Target, EthD domain-containing protein: MPIRSVTLGLALCTISQAYAAPPVSTQNAPAAGPVTVEYYYRVRWGAMDEFLRLYRKNHEPILREMKKAGWITRIEERQPFTHMAGGQRWDIRVTIVYRDAESAVGAGGRYDEAALAVTQRLYPDGTALALEEAKRFSLIEEHWDVVVKPVSAD

Starting binder, a nanobody (VHH), with both chains numbered sequentially: EVQLVESGGGVVQPGGSLRLSCAASGFTSRFSYMYWYRQAAGIERELIASIGSDGNAAYVDSVKGRFTISRDNSENTMYLQMNSLRAEDTGLYYCAKHNAKTFKEFLFGGPDHLVWGQGTLVTVSS

Co-folded model of the target and the binder:
Amino acid sequence: MPIRSVTLGLALCTISQAYAAPPVSTQNAPAAGPVTVEYYYRVRWGAMDEFLRLYRKNHEPILREMKKAGWITRIEERQPFTHMAGGQRWDIRVTIVYRDAESAVGAGGRYDEAALAVTQRLYPDGTALALEEAKRFSLIEEHWDVVVKPVSAD
Amino acid sequence: EVQLVESGGGVVQPGGSLRLSCAASGFTSRFSYMYWYRQAAGIERELIASIGSDGNAAYVDSVKGRFTISRDNSENTMYLQMNSLRAEDTGLYYCAKHNAKTFKEFLFGGPDHLVWGQGTLVTVSS
């Protein structure tokens, strides 16, 4: 069950809630329900500590605000407990449940506007953020994502 | 078609200056950060500076105070003024720009959402 949007409990929006996700509408399109995406990173050998430092500093706070605002209902970060090697290695998996398909894959929509506003608020020097995020990306050997669904008993 | 073209590389003596240019065309992305990278022989490409659409700049420590990044949005051109050049600044200089279509692609897309120029060679030799 996704976490209910804070917007429903605050009929009078504050500035901190200006970019909250709207209430979930009745489904008029095939992809109205929650959408789960798994993001995988293979990080250059020896670079995992620096990758995580930059991720926690510059990326994770944005995700937490998007969750607080109701665009994301769950964020889960996993890494292998044991070492993986070879071409199938991944070093961190981030699983995000978005409230709907528009939030997960919509181009230029309300999610993007909210995320941009959150980012500008948290990181007023956007160019410094961009430099450090470009640094974090330089530590990636490979990155990919998969939209996933449960295996249904139906 | 998105394209970046660098120019202005050349041979200079230590302590000298060069100004690099990067002309961008075909971009429609709302994410308008641009970057300079450099690559010395046998070494991986190194990020050195970034600039936003408002002209605000950020630099890695090795070039702070010596290099200045700037841009002219009316001409879709970015510049790198390099002063007090050192032998270790020798390398192929690349510009890069985001072509991510969504903010999620910007946040999660990694290097696959950067477009690269072909590079311009800078040689600092005594």

Every structure here is predicted, and every outcome is inferred from those predictions rather than measured.

## Step 1

R30S with F103I ranks better than the start and becomes the running best. Ser30 gives up a salt bridge to target Glu113, while Ile103, in CDR3, covers the same target residues as phenylalanine: Asp112, Ala115, Leu116 and Thr119. Binder Phe31, Leu47 and Pro111 gain packing, and Lys104 loses some. A smaller side chain at 103 may let the binder settle differently, but neither mutation is tested alone.

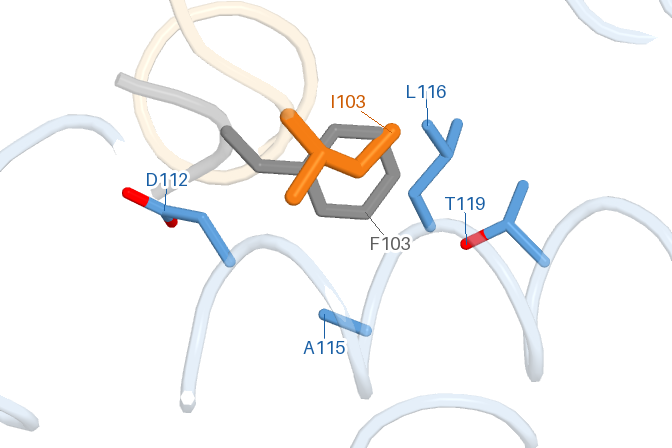
F103I beside target Asp112, Ala115, Leu116 and Thr119, with the old side chain gray, the new one orange and the target's residues blue. These views use one predicted model apiece and draw its polar contacts as dashes; the discussion ignores those that don't recur across predictions.

## Step 2

N56S and H113R are predicted to be harmless, and the running best stands. In CDR2, Ser56 loses asparagine's hydrogen bond to target Asp125 but still bonds to Thr127, suggesting that the Asp125 bond is dispensable. Neither residue at binder position 113 makes a lasting contact.

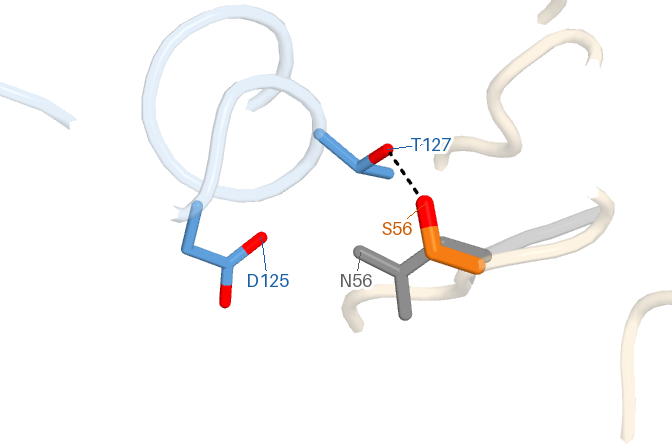
N56S with target Asp125 and Thr127.

## Step 3

Together, F31L, Y35V, I103W and F108I rank far worse. Leu31 lets go of target Leu116, Val35 only grazes the surface, and Ile108 loses target His59, Leu63 and Ile96. Trp103 keeps most of its position's contacts. Stripping out three aromatic rings probably costs too much packing, though their shares cannot be separated.

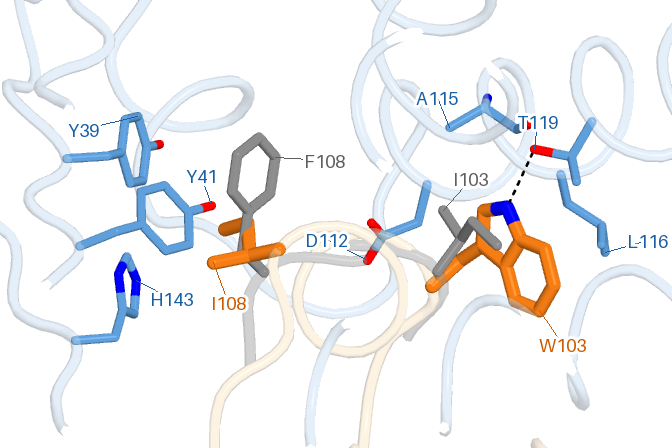
F108I and I103W with target Tyr39, Tyr41, Leu116, Thr119 and His143.

## Step 4

Y35L with I103H is predicted to be very harmful. The binder can no longer be placed reliably, so its new contacts are unknown. Tyr35 normally lies against target Ala130 and Ala134, and Ile103 against the target helix carrying Leu116. Removing a ring at one patch and adding polarity at the other may weaken both.

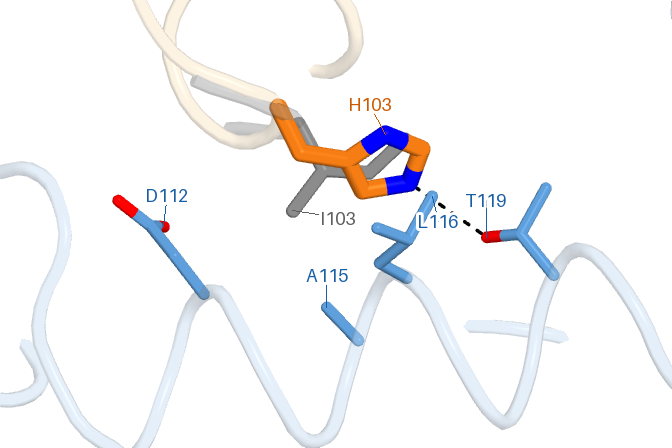
I103H with target Asp112, Ala115, Leu116 and Thr119.

## Step 5

The combination of N56S, H98F, I103L and L114F ranks about level with the running best and is not kept. Both new phenylalanines meet target Phe137, and Ser56 bonds to target Thr127. However, the binder shifts, and Leu103 lacks isoleucine's contacts with target Asp112 and Thr119. Gains on one helix may cancel losses on the other.

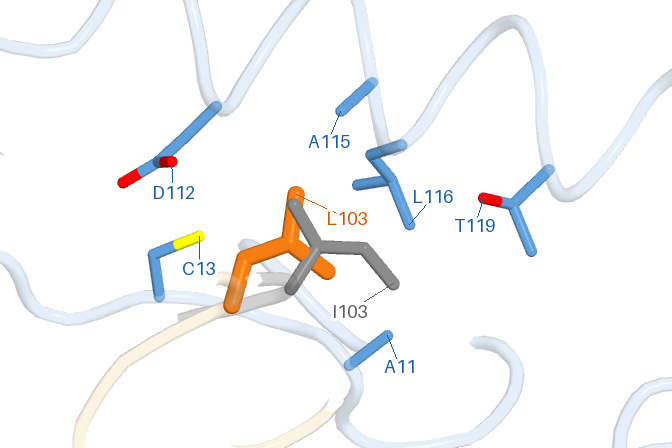
I103L with target Asp112, Ala115, Leu116 and Thr119.

## Step 6

A57H and K104F rank far worse. Binder position 57 only brushes target Thr127 either way. Phe104 still rests on target Tyr111 but loses lysine's hydrogen bonds to the target backbone at Ser103, Ala104 and Gly106. A phenyl ring cannot donate such bonds, which is the likely cost, despite a new bond from its backbone to target Asp112.

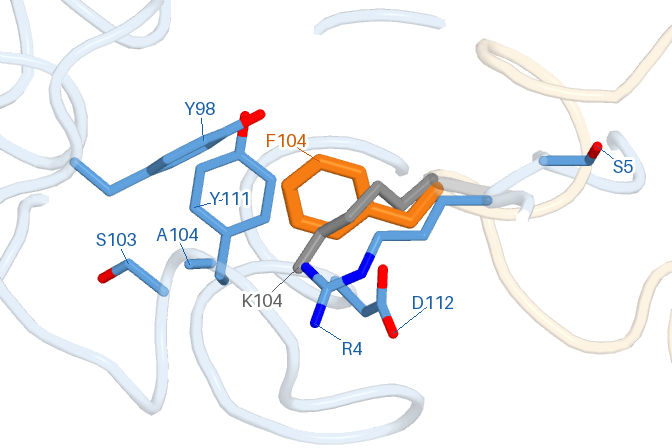
K104F with target Ser103, Ala104, Tyr111 and Asp112.

## Step 7

Pairing N56Y with T102H is predicted to be strongly harmful, and no dependable binding geometry emerges. In the running best, Asn56 bonds to target Asp125 and Thr127, and Thr102 sits against target Ala107 and Asp112. Either site may lack room for a ring.

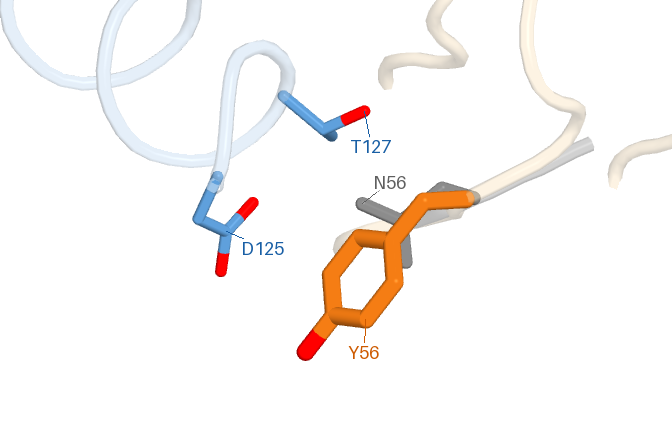
N56Y with target Asp125 and Thr127.

## Step 8

With Y35F, F106L, L107F and F108W, the design ranks worse. Phe35 preserves tyrosine's packing, but Leu106 leaves target Ala130, Phe107 trades a seat on target His59 and Ile62 for glancing contacts, and Trp108 loses target Tyr39, Ile96 and His143. This CDR3 stretch stays hydrophobic, so shape appears to matter as well.

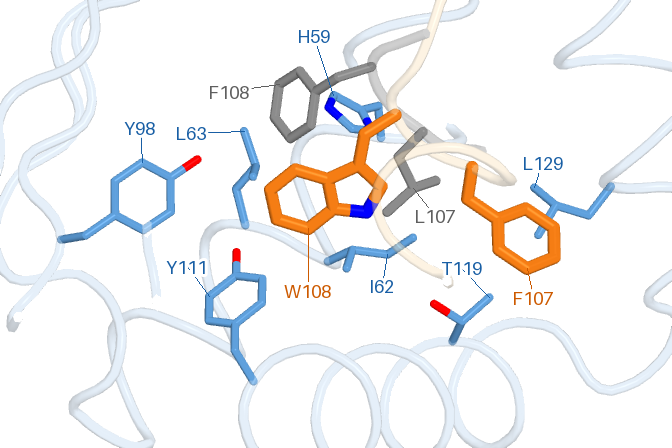
F108W and L107F with target His59, Ile62, Leu63, Thr119 and Leu129.

## Step 9

The binder mutations G110M and D112L are predicted to be harmful. Neither new side chain engages the target. Nearby, binder Phe108 loses its backbone hydrogen bond to target His143, and binder Pro111 comes off target Ile140. Glycine allows unusual backbone angles, so replacing it may reshape the loop, although the lost charge could also contribute.

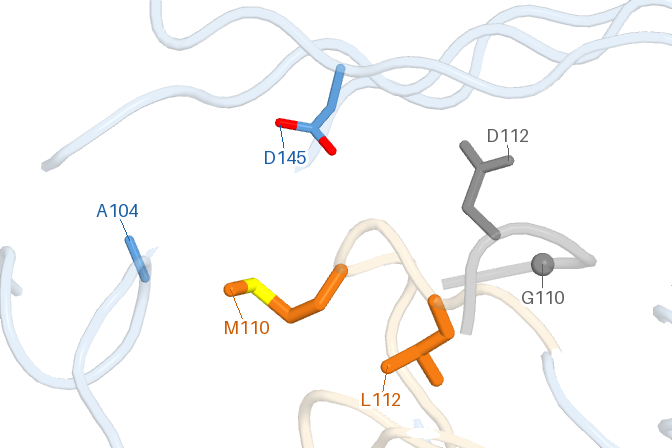
G110M and D112L with target Ala104 and Asp145, the old binder superimposed on the new pose.

## Step 10

H98F with L114F is predicted to be helpful and gives a new running best. His98 only skimmed target Phe137, and Leu114 had no stable partner. Now both rings press on Phe137, with Phe114 also reaching target Ala134, plausibly burying more hydrophobic surface. Binder Lys104 also gains a salt bridge to target Asp112. The same pair appears in step 5, where I103L, N56S or both apparently mask its benefit.

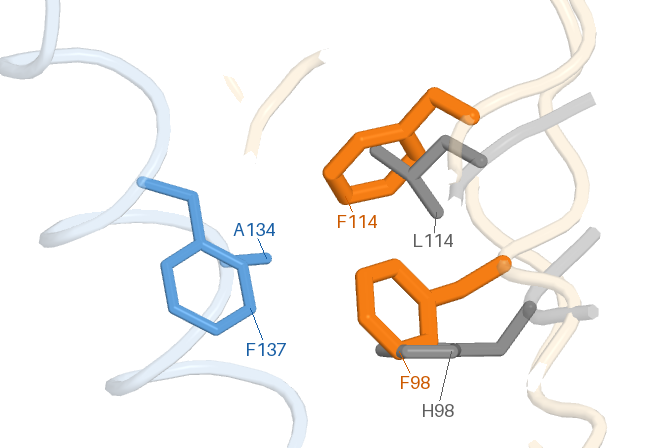
L114F and H98F with target Ala134 and Phe137.

## Step 11

S30R, M34E, N56S and H113R rank better, and all four enter the running best. Arg30 lightly touches target Leu116 and Gln120, Ser56 keeps a bond to target Thr127 while losing Asp125, and binder positions 34 and 113 make no lasting contact. The contacts do not explain the gain. Step 2 hints that S30R or M34E is responsible, but the background has since changed.

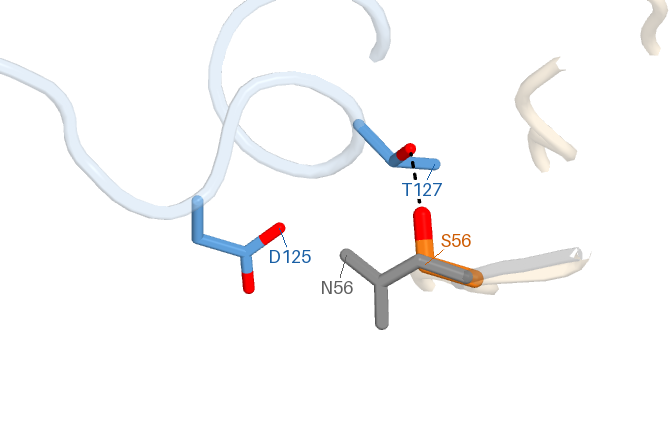
N56S with target Asp125 and Thr127.

## Step 12

Adding S53R and F106Y makes the design rank worse. Binder position 53 stays clear of the target. Phe106 lies on target Leu129 and Ala130, whereas Tyr106 makes only fleeting contacts, and binder Phe31 loses target Leu116. The added hydroxyl may suit this nonpolar patch poorly.

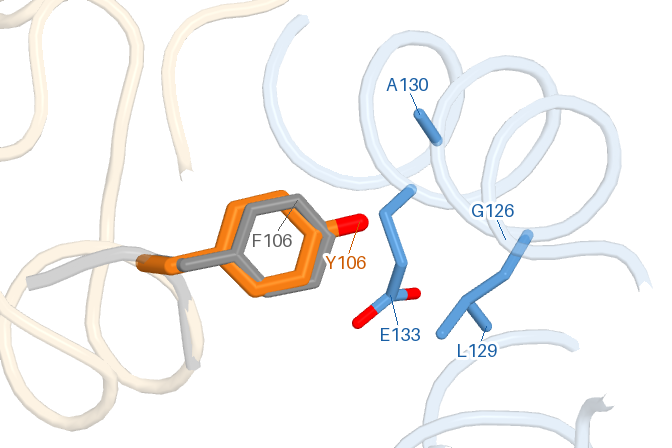
F106Y with target Gly126, Leu129, Ala130 and Glu133.

## Step 13

S32D, S53R, N99Q and K101G are predicted to be harmless but are not carried forward. None of these positions holds the target before or after, though binder Phe108 slips off target Ile96. Tolerance of S53R here points toward F106Y as the problem in step 12.

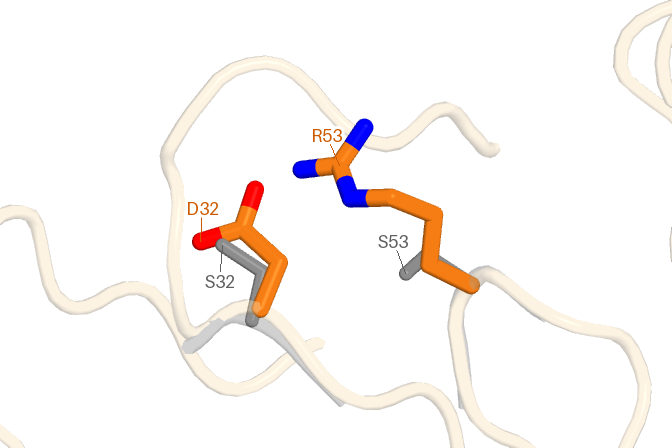
S32D and S53R, with no target residue near enough to draw.

## Step 14

The variant carrying S50F, I51Y, K104Q and F106T ranks far worse, and its placement is uncertain. The mutations remove Ser50's hydroxyl beside the backbone of target Thr127, Lys104's charge opposite target Asp112, and Phe106's ring on target Leu129 and Ala130. They also enlarge the marginally involved Ile51. Any of these could contribute.

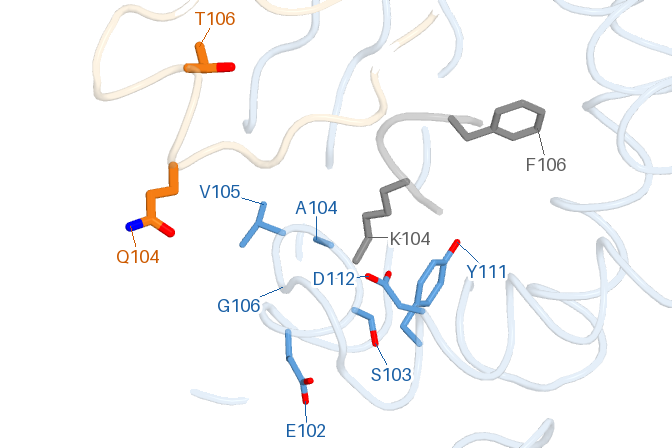
K104Q and F106T with target Ser103, Gly106, Tyr111 and Asp112, the variant superimposed on the earlier design's pose.

## Step 15

I103H and G110Q are predicted to be very harmful. His103 adds a hydrogen bond to target Thr119, and Gln110 reaches target His143. Yet binder Lys104 loses its salt bridge, and binder Phe106 loses target Leu129. The new contacts may come at the expense of more useful ones. Steps 4 and 9 cast suspicion on both positions without isolating either.

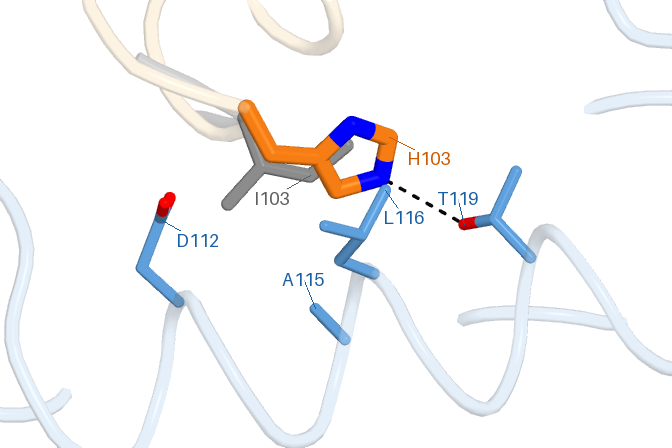
I103H with target Asp112, Ala115, Leu116 and Thr119.

## Step 16

Y33N, S50D, A57V and L107V rank far worse, leaving no trustworthy model of the complex. Asn33 lacks the ring that covers target Gly126, Thr127 and Ala130, Asp50 would put a charge beside target Leu131, and Val107 may fall short of target Ile62. These are plausible costs, while binder Ala57 has little contact to lose.

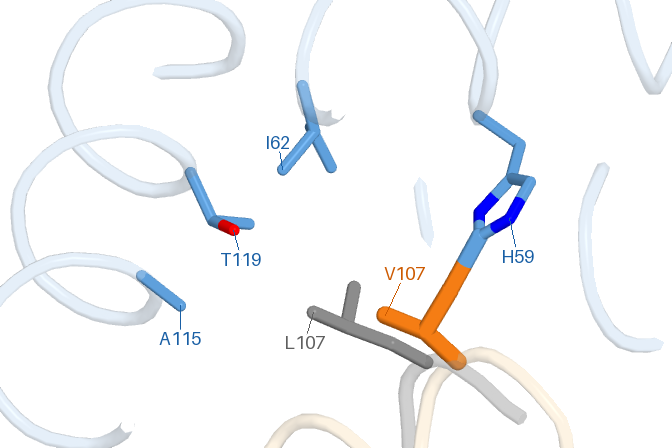
L107V with target His59, Ile62, Ala115 and Thr119.

## Step 17

The reversions S56N and I103F are predicted to be strongly harmful. Asn56 still bonds to target Thr127, through its backbone, and Phe103 keeps isoleucine's partners and adds target Thr119. Binder Lys104 loses its bond to target Gly106, but the contacts hardly explain so large a drop. Steps 1 and 2 make I103F the likelier cause.

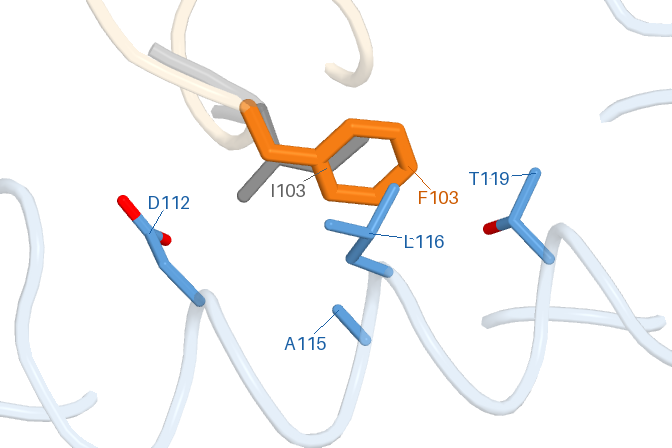
I103F with target Asp112, Ala115, Leu116 and Thr119.

## The resulting design

The overall best comes from step 11 and ranks far better than the start. It carries M34E, N56S, H98F, F103I, H113R and L114F, with Arg30 restored.

Final sequence: EVQLVESGGGVVQPGGSLRLSCAASGFTSRFSYEYWYRQAAGIERELIASIGSDGSAAYVDSVKGRFTISRDNSENTMYLQMNSLRAEDTGLYYCAKFNAKTIKEFLFGGPDRFVWGQGTLVTVSS

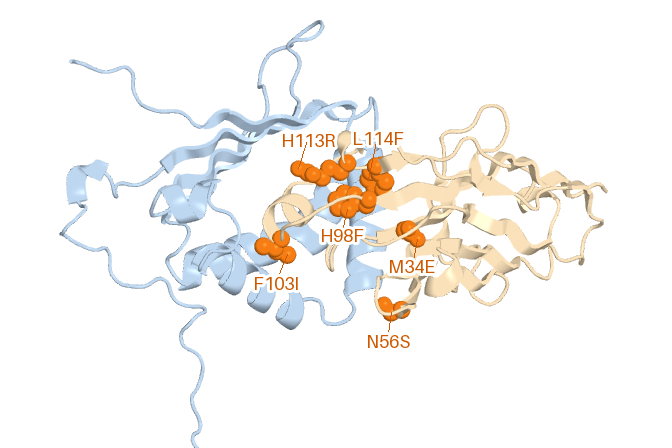
The final complex, with the target pale blue, the binder pale orange and side chains that differ from the start as orange spheres.

The predictions favor broad hydrophobic coverage of the target's helical stretch from Gly126 to Phe137. Binder Tyr33, Tyr35, Leu47, Ala58 and Phe106 lie along it, and the pair Phe98 and Phe114 extends the packing to target Phe137. Small polar residues at binder positions 50 and 56 supply hydrogen bonds to target Thr127.

Elsewhere in CDR3, they favor isoleucine at 103 against target Ala115 and Leu116, and lysine at 104 to bond with the target's backbone and Asp112. Binder Leu107 and Phe108 suit the patch around target His59, followed by Gly110 and Pro111.

They disfavor shrinking the binder's contacting aromatics, placing rings at 50, 56 or 103, removing the charge at 104, and altering 106 to 108 or 110. These warnings all come from mutations made in groups, so each is an inference.